This site on a thioesterase domain-containing protein from Mytilinidiaceae mixes exposed hydrophobic side chains with proline- and serine-rich loops. A minibinder must cover the greasy patches while finding partners for the polar groups it buries. Nothing here is measured in a lab: structures and outcomes alike are computed.

Target: MPTEYFEDFATHPWVQTLLSDSTIIKSPLSSRAPDPAEGVSNSFFATTLHTKRAVRAYISCSRPDPNASSSDTEPPAHENYIIVSVGDGLDGADGRLHGGFSAALLDQVMGGCAVMCNNMGSSPATKEMYVRFRKPVATPGVILARATVEKVEGKRTWVKGWVEDGMGTVYAEGKATFVRVGAVEKL

Starting binder: MRRGGLEFTVKYRIVRYRGVEMIVVDVIVRRGGRTTVLEFSFLVDDADDPETIRELIERSIRVAEQLLR

Predicted starting complex, target first:
Amino acid sequence: MPTEYFEDFATHPWVQTLLSDSTIIKSPLSSRAPDPAEGVSNSFFATTLHTKRAVRAYISCSRPDPNASSSDTEPPAHENYIIVSVGDGLDGADGRLHGGFSAALLDQVMGGCAVMCNNMGSSPATKEMYVRFRKPVATPGVILARATVEKVEGKRTWVKGWVEDGMGTVYAEGKATFVRVGAVEKL
Amino acid sequence: MRRGGLEFTVKYRIVRYRGVEMIVVDVIVRRGGRTTVLEFSFLVDDADDPETIRELIERSIRVAEQLLR
């Protein structure tokens, strides 16, 4: 049978509040599923971590950033969201989410923001990422990853992200630079 | 389909790529003049199994109703 445990979200009213907001649009990418047309396997989230003990459930969505510019040189920034239910298969210390997974989740949500920018193509590469850990994340748990575009310039996009409890508490924060990678860049 | 003031339309697709089989279910939920789409991705052993497809569609509708009621 399927390995998605979406019922974990039922005891977290903030999930319903977020998903019911009239400004939410569907995720333009299913970052958990492969995208054969773009040559993207997503294996890390699609299969490796797609287990009862690791990433038990995964929903992505987005909405327009109310502070976004609408110019041709700054595409409309979306606030990108990933909601996950995490199990003890992602522990560092007992009952505590491994900081490395928080970093991977930040890379995923910030990269999804970058992909939504016109200058990035379908699979931008992470150039650098900073992560600051503020509070431990208990496992099992339901958490929110959130990201916004900070700047777009040439073939680069700067993104900020947060891992949160969905109710205003920040567990970790990140900043990243993504660069466009594509066949059209051949010399 | 209608439930509790919500109208549901469901689409699914099968994704096979590099040894991965998934059923991806889009649940399109309408309430008044508003439309929300939730997408669920299921890793499966046999994406052509009609019973598996039916069960995942039904489960996706139930979850969408619960999350958007």

The binder's fourth strand runs past target K26, S30 and H50, while its helix lies against target F6 and L19. All mutations are in the binder.

## Trial 1: M22Y and L43I

M22Y with L43I renders the binder more potent in the prediction. Like methionine, Y22 rests on target P34 and A46, but it gives up A33 and hydrogen-bonds to T47, plausibly a good exchange on a partly polar surface. I43 keeps target H50 and lets go of T47. The pair becomes the running best.

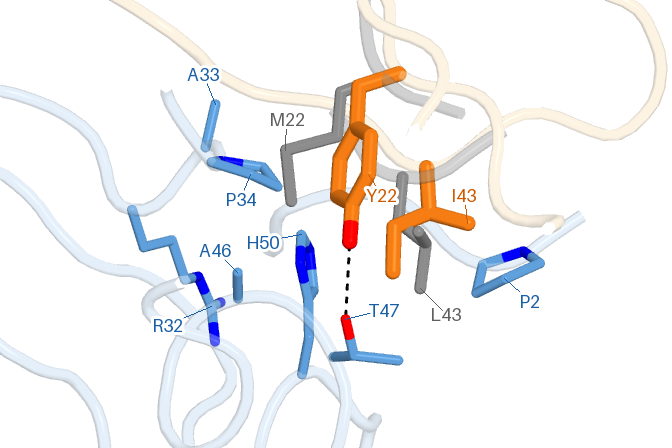
L43I and M22Y near target P34, A46, T47 and H50, with old side chains gray, new ones orange and target residues blue. These views use one predicted model apiece and draw its polar contacts as dashes; only those that persist from model to model count as bonds in the text.

## Trial 2: V15Y and S41L

The V15Y/S41L variant, modelled in complex, seems a weaker binder. Y15 settles on target P36, and L41 presses against target R32, A33, A46 and H50, where serine only grazed the surface. More contact brings no benefit, perhaps because position 41 has little room.

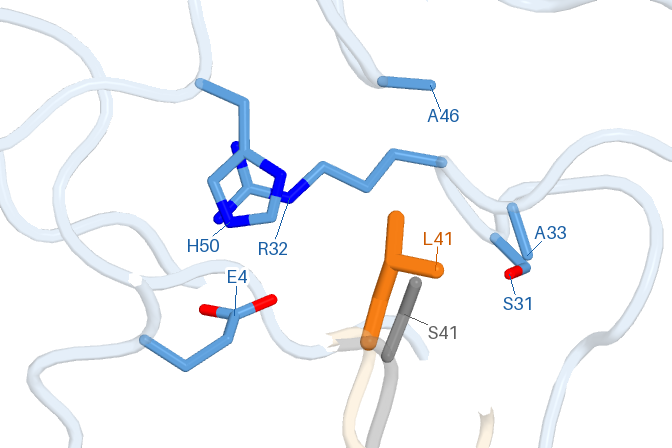
S41L beside target R32, A33, A46 and H50.

## Trial 3: V15I, Y17I, V37Y and L67G

The computed verdict on V15I, Y17I, V37Y and L67G is strongly detrimental. No reliable complex emerges, so I can only point to what is at risk. Binder Y17 loses the ring that covered target P34, P36 and S41, and glycine removes the side chain facing target L19 while probably loosening the helix.

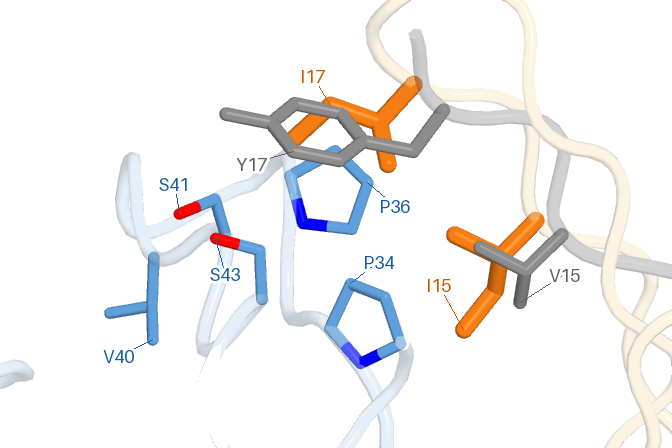
Y17I and V15I near target P34, P36 and S41.

## Trial 4: V20H, E39W, S41H and Q66Y

Should V20H, E39W, S41H and Q66Y be adopted, the target is expected to be held far more weakly. Again the binder cannot be placed with confidence. Tryptophan cannot reproduce binder E39's salt bridge to target K26, and its hydrogen bond to S31 is also at stake, though any of the four larger side chains could be responsible.

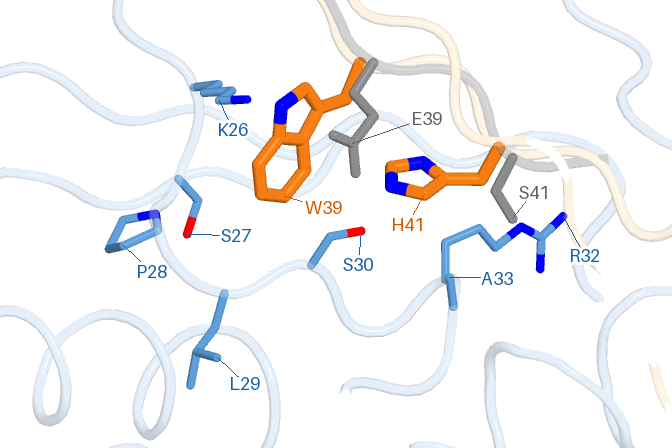
E39W and S41H near target K26, S30, R32 and A33.

## Trial 5: E39K and V44I

Assuming the binder acquires E39K and V44I, the predicted complex is much less stable. There is no dependable geometry to inspect. Binder V44 only brushed target M1, so I suspect the charge reversal, which replaces the acidic partner of target K26 with another positive group.

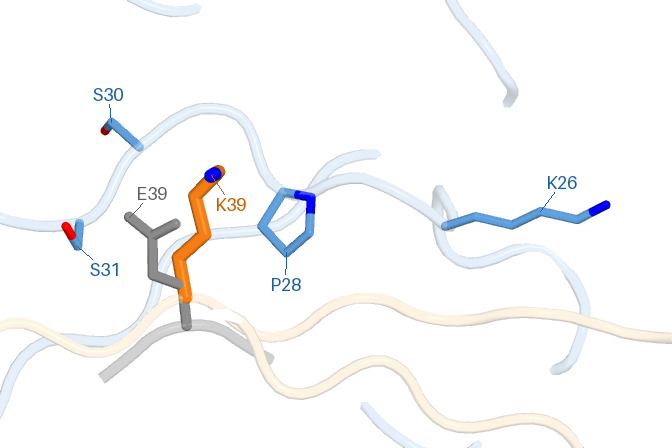
E39K near target K26, S30 and S31.

## Trial 6: T36I and S41A

From what the model says, T36I with S41A likely has little effect on binding. Position 36 stays at the fringe of target L19, while alanine trades serine's glancing contacts for packing on target R32. The running best remains that of trial 1.

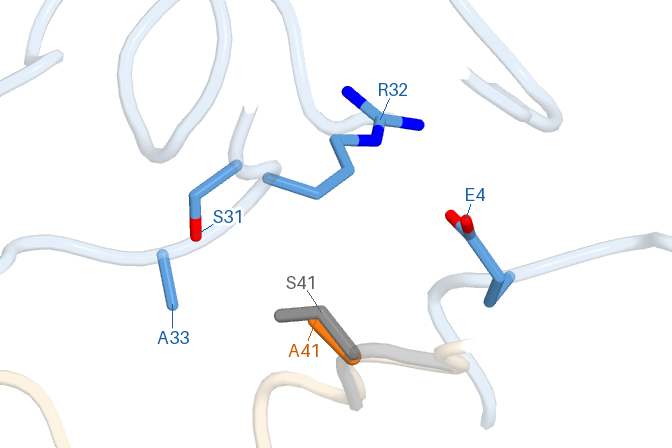
S41A beside target S31, R32 and A33.

## Trial 7: Y12H, F40A, S41A and L68F

Together, Y12H, F40A, S41A and L68F make the binder more potent, as modelled. A40 still reaches target F6, now joined by binder L38. A41 meets target R32, and its backbone hydrogen-bonds to H50. Binder Y22 adds a bond to the target's A46 backbone, F68 keeps leucine's contact with target L19, and H12 makes no lasting contact.

Smaller side chains may let the strand seat more closely, although S41A brought no gain alongside T36I. All four enter the running best.

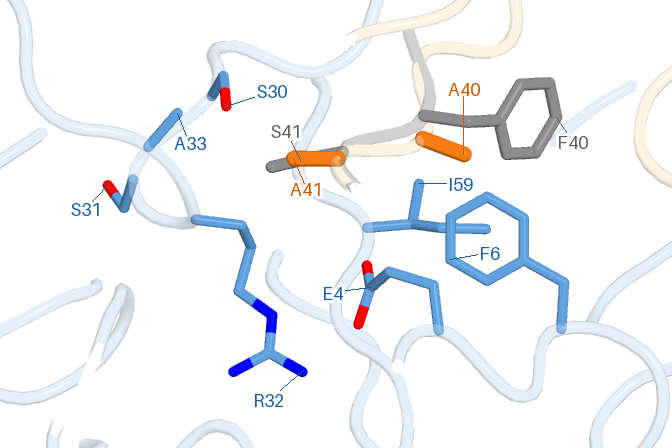
S41A and F40A near target F6, R32 and A33.

## Trial 8: L38I, I43Q, V63I and F68L

Modelled with the target, the L38I/I43Q/V63I/F68L variant looks a far weaker binder. I38 withdraws from target F6 and I59, and Q43 leaves target H50 for P2. I63 keeps target F6 but not E7, while L68 stays on L19. Binder Y22 loses both hydrogen bonds, suggesting that the disturbance spreads across the sheet.

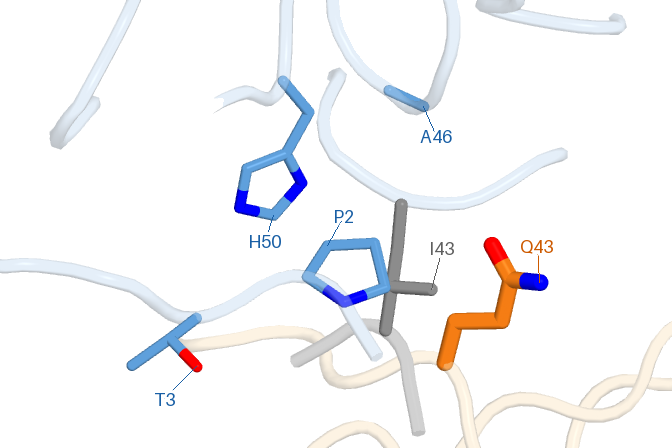
I43Q near target P2, T3, A46 and H50.

## Trial 9: R34D and A40V

R34D with A40V is judged detrimental to predicted binding. Aspartate stays against target S22 but loses arginine's hydrogen bond to the S20 backbone, and brings negative charge near target D21. V40 adds contact with target E4, yet the pair falls short and is dropped.

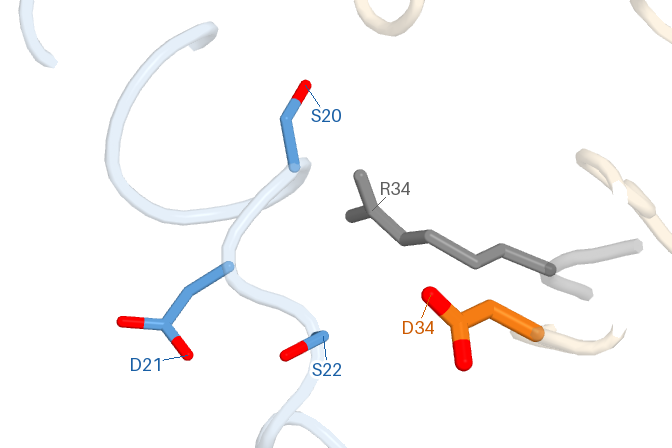
R34D beside target S20, D21 and S22.

## Trial 10: Y17H and S60M

With Y17H and S60M adopted, the target should be held more tightly, by the prediction. Histidine preserves tyrosine's contacts with target P34, P36 and S41. Methionine reaches target F6, which serine never steadily touched, though binder L38 leaves that ring. Binder E39 gains hydrogen bonds to target S31, including its backbone. The flexible hydrophobic side chain is an appealing explanation, but the mutations are not tested apart. Both join the running best.

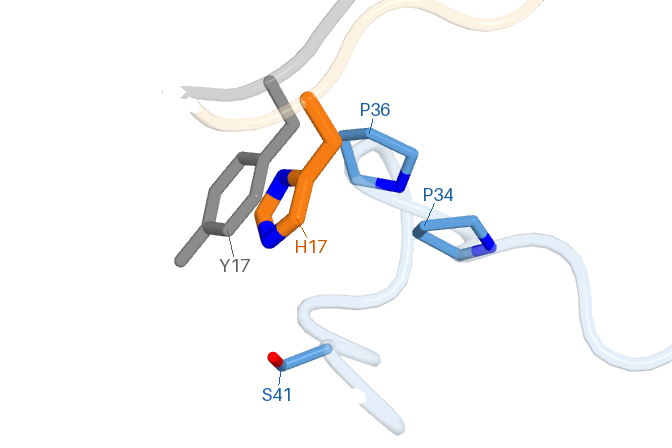
Y17H against target P34, P36 and S41.

## Trial 11: E39D and I43T

If the binder takes on E39D and I43T, the modelled complex becomes far less stable. Aspartate keeps the charge but is one carbon shorter, and bonds to target S30 instead of S31. T43 slips off target H50, and binder Y22 again loses both hydrogen bonds. Even modest shortening seems costly at one or both positions.

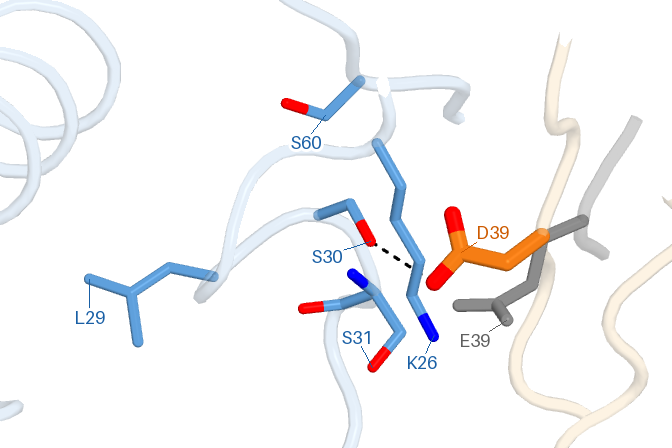
E39D near target K26, S30 and S31.

## Trial 12: T9D and E21Q

According to the model, T9D with E21Q likely diminishes binding. Neither position steadily touches the target before or after, so the contacts do not explain this.

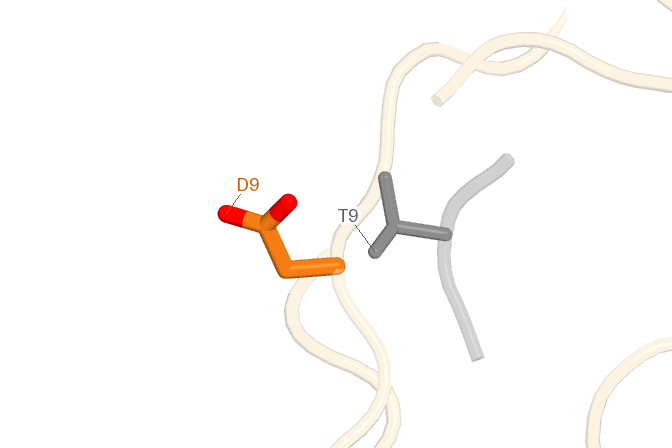
T9D, with no target residue close enough to draw.

## Trial 13: V20T and T36I

V20T with T36I leaves the binder far less potent in the prediction. I36 stays on target L19 but cannot make threonine's hydrogen bond to S20, and T20 loses a faint contact with target T47. T36I was tolerated alongside S41A in trial 6, before that bond appeared, so its cost may depend on context, or V20T may be responsible.

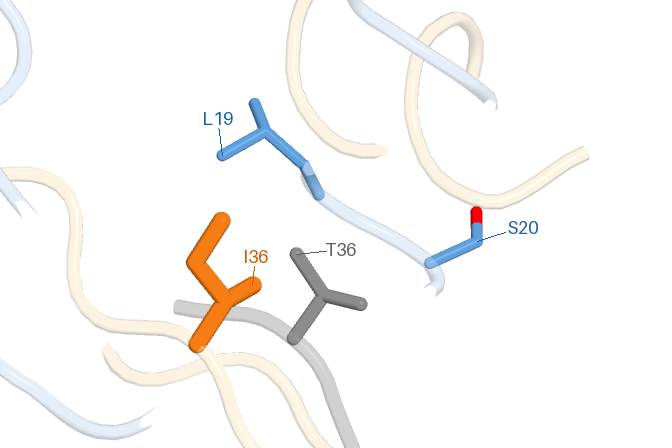
T36I beside target L19 and S20.

## Trial 14: H17N, F42H, I43S and V63F

The modelled H17N/F42H/I43S/V63F variant appears to bind far more weakly. N17 loses target S41, H42 loses P2 and S43 loses H50, while F63 exchanges target E7 for F9. As with the other polar replacements at 43, binder Y22 loses its bond to the target's A46 backbone, hinting that the two positions work together.

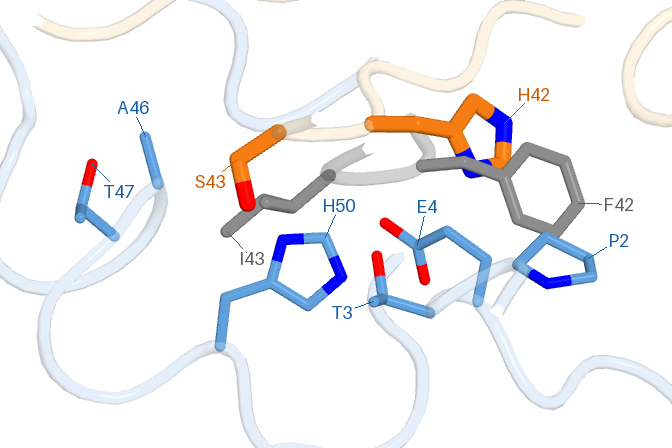
F42H and I43S near target P2, E4, A46 and H50.

## Trial 15: G32D and Q66L

For G32D with Q66L, the computed verdict is detrimental. D32 stays clear of the target, and L66 merely skims target A10 and Q16. Binder E39 loses a hydrogen bond to target S31, but these peripheral contacts offer no clear cause.

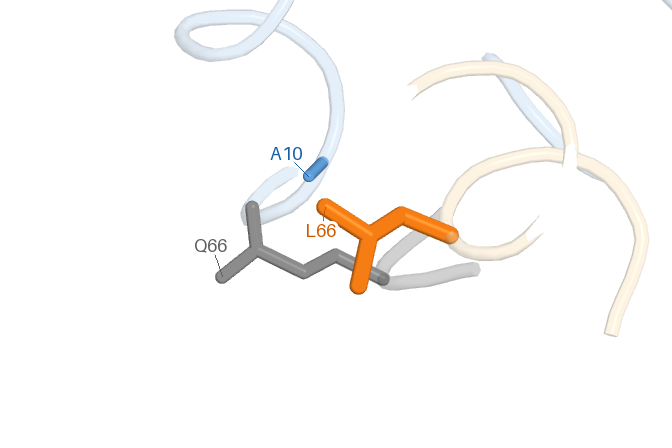
Q66L near target A10.

## What this target wants

The overall best comes from trial 10, carrying Y12H, Y17H, M22Y, F40A, S41A, L43I, S60M and L68F. It is predicted to bind far better than the start, with a confidently modelled interface.

Final binder: MRRGGLEFTVKHRIVRHRGVEYIVVDVIVRRGGRTTVLEAAFIVDDADDPETIRELIERMIRVAEQLFR

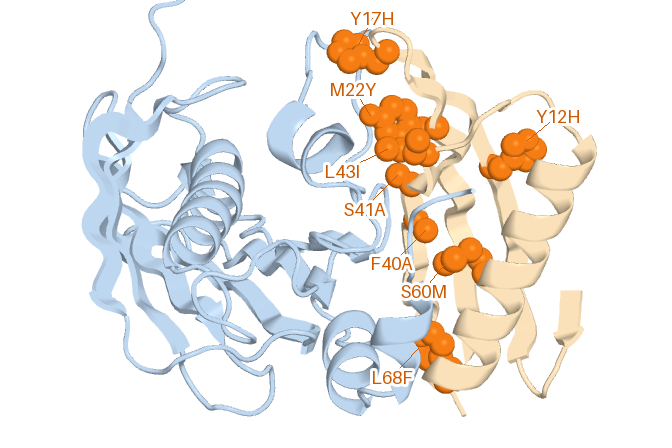
The final complex, with the target pale blue, the binder pale orange and side chains that differ from the start as orange spheres.

The predictions favor small residues at binder 40 and 41, followed by hydrophobic F42 on target P2 and I43 on target H50. Binder M60 and V63 help cover target F6, and a ring at binder 17 suits target P34 and P36. Polar anchors complete the interface: binder Y22 to target A46 and T47, binder E39 to target S31, and binder T36 to target S20.

They disfavor bulk at 41, polar side chains at 43, and replacing glutamate at 39, even with aspartate. Because mutations always come in groups, these preferences remain inferences.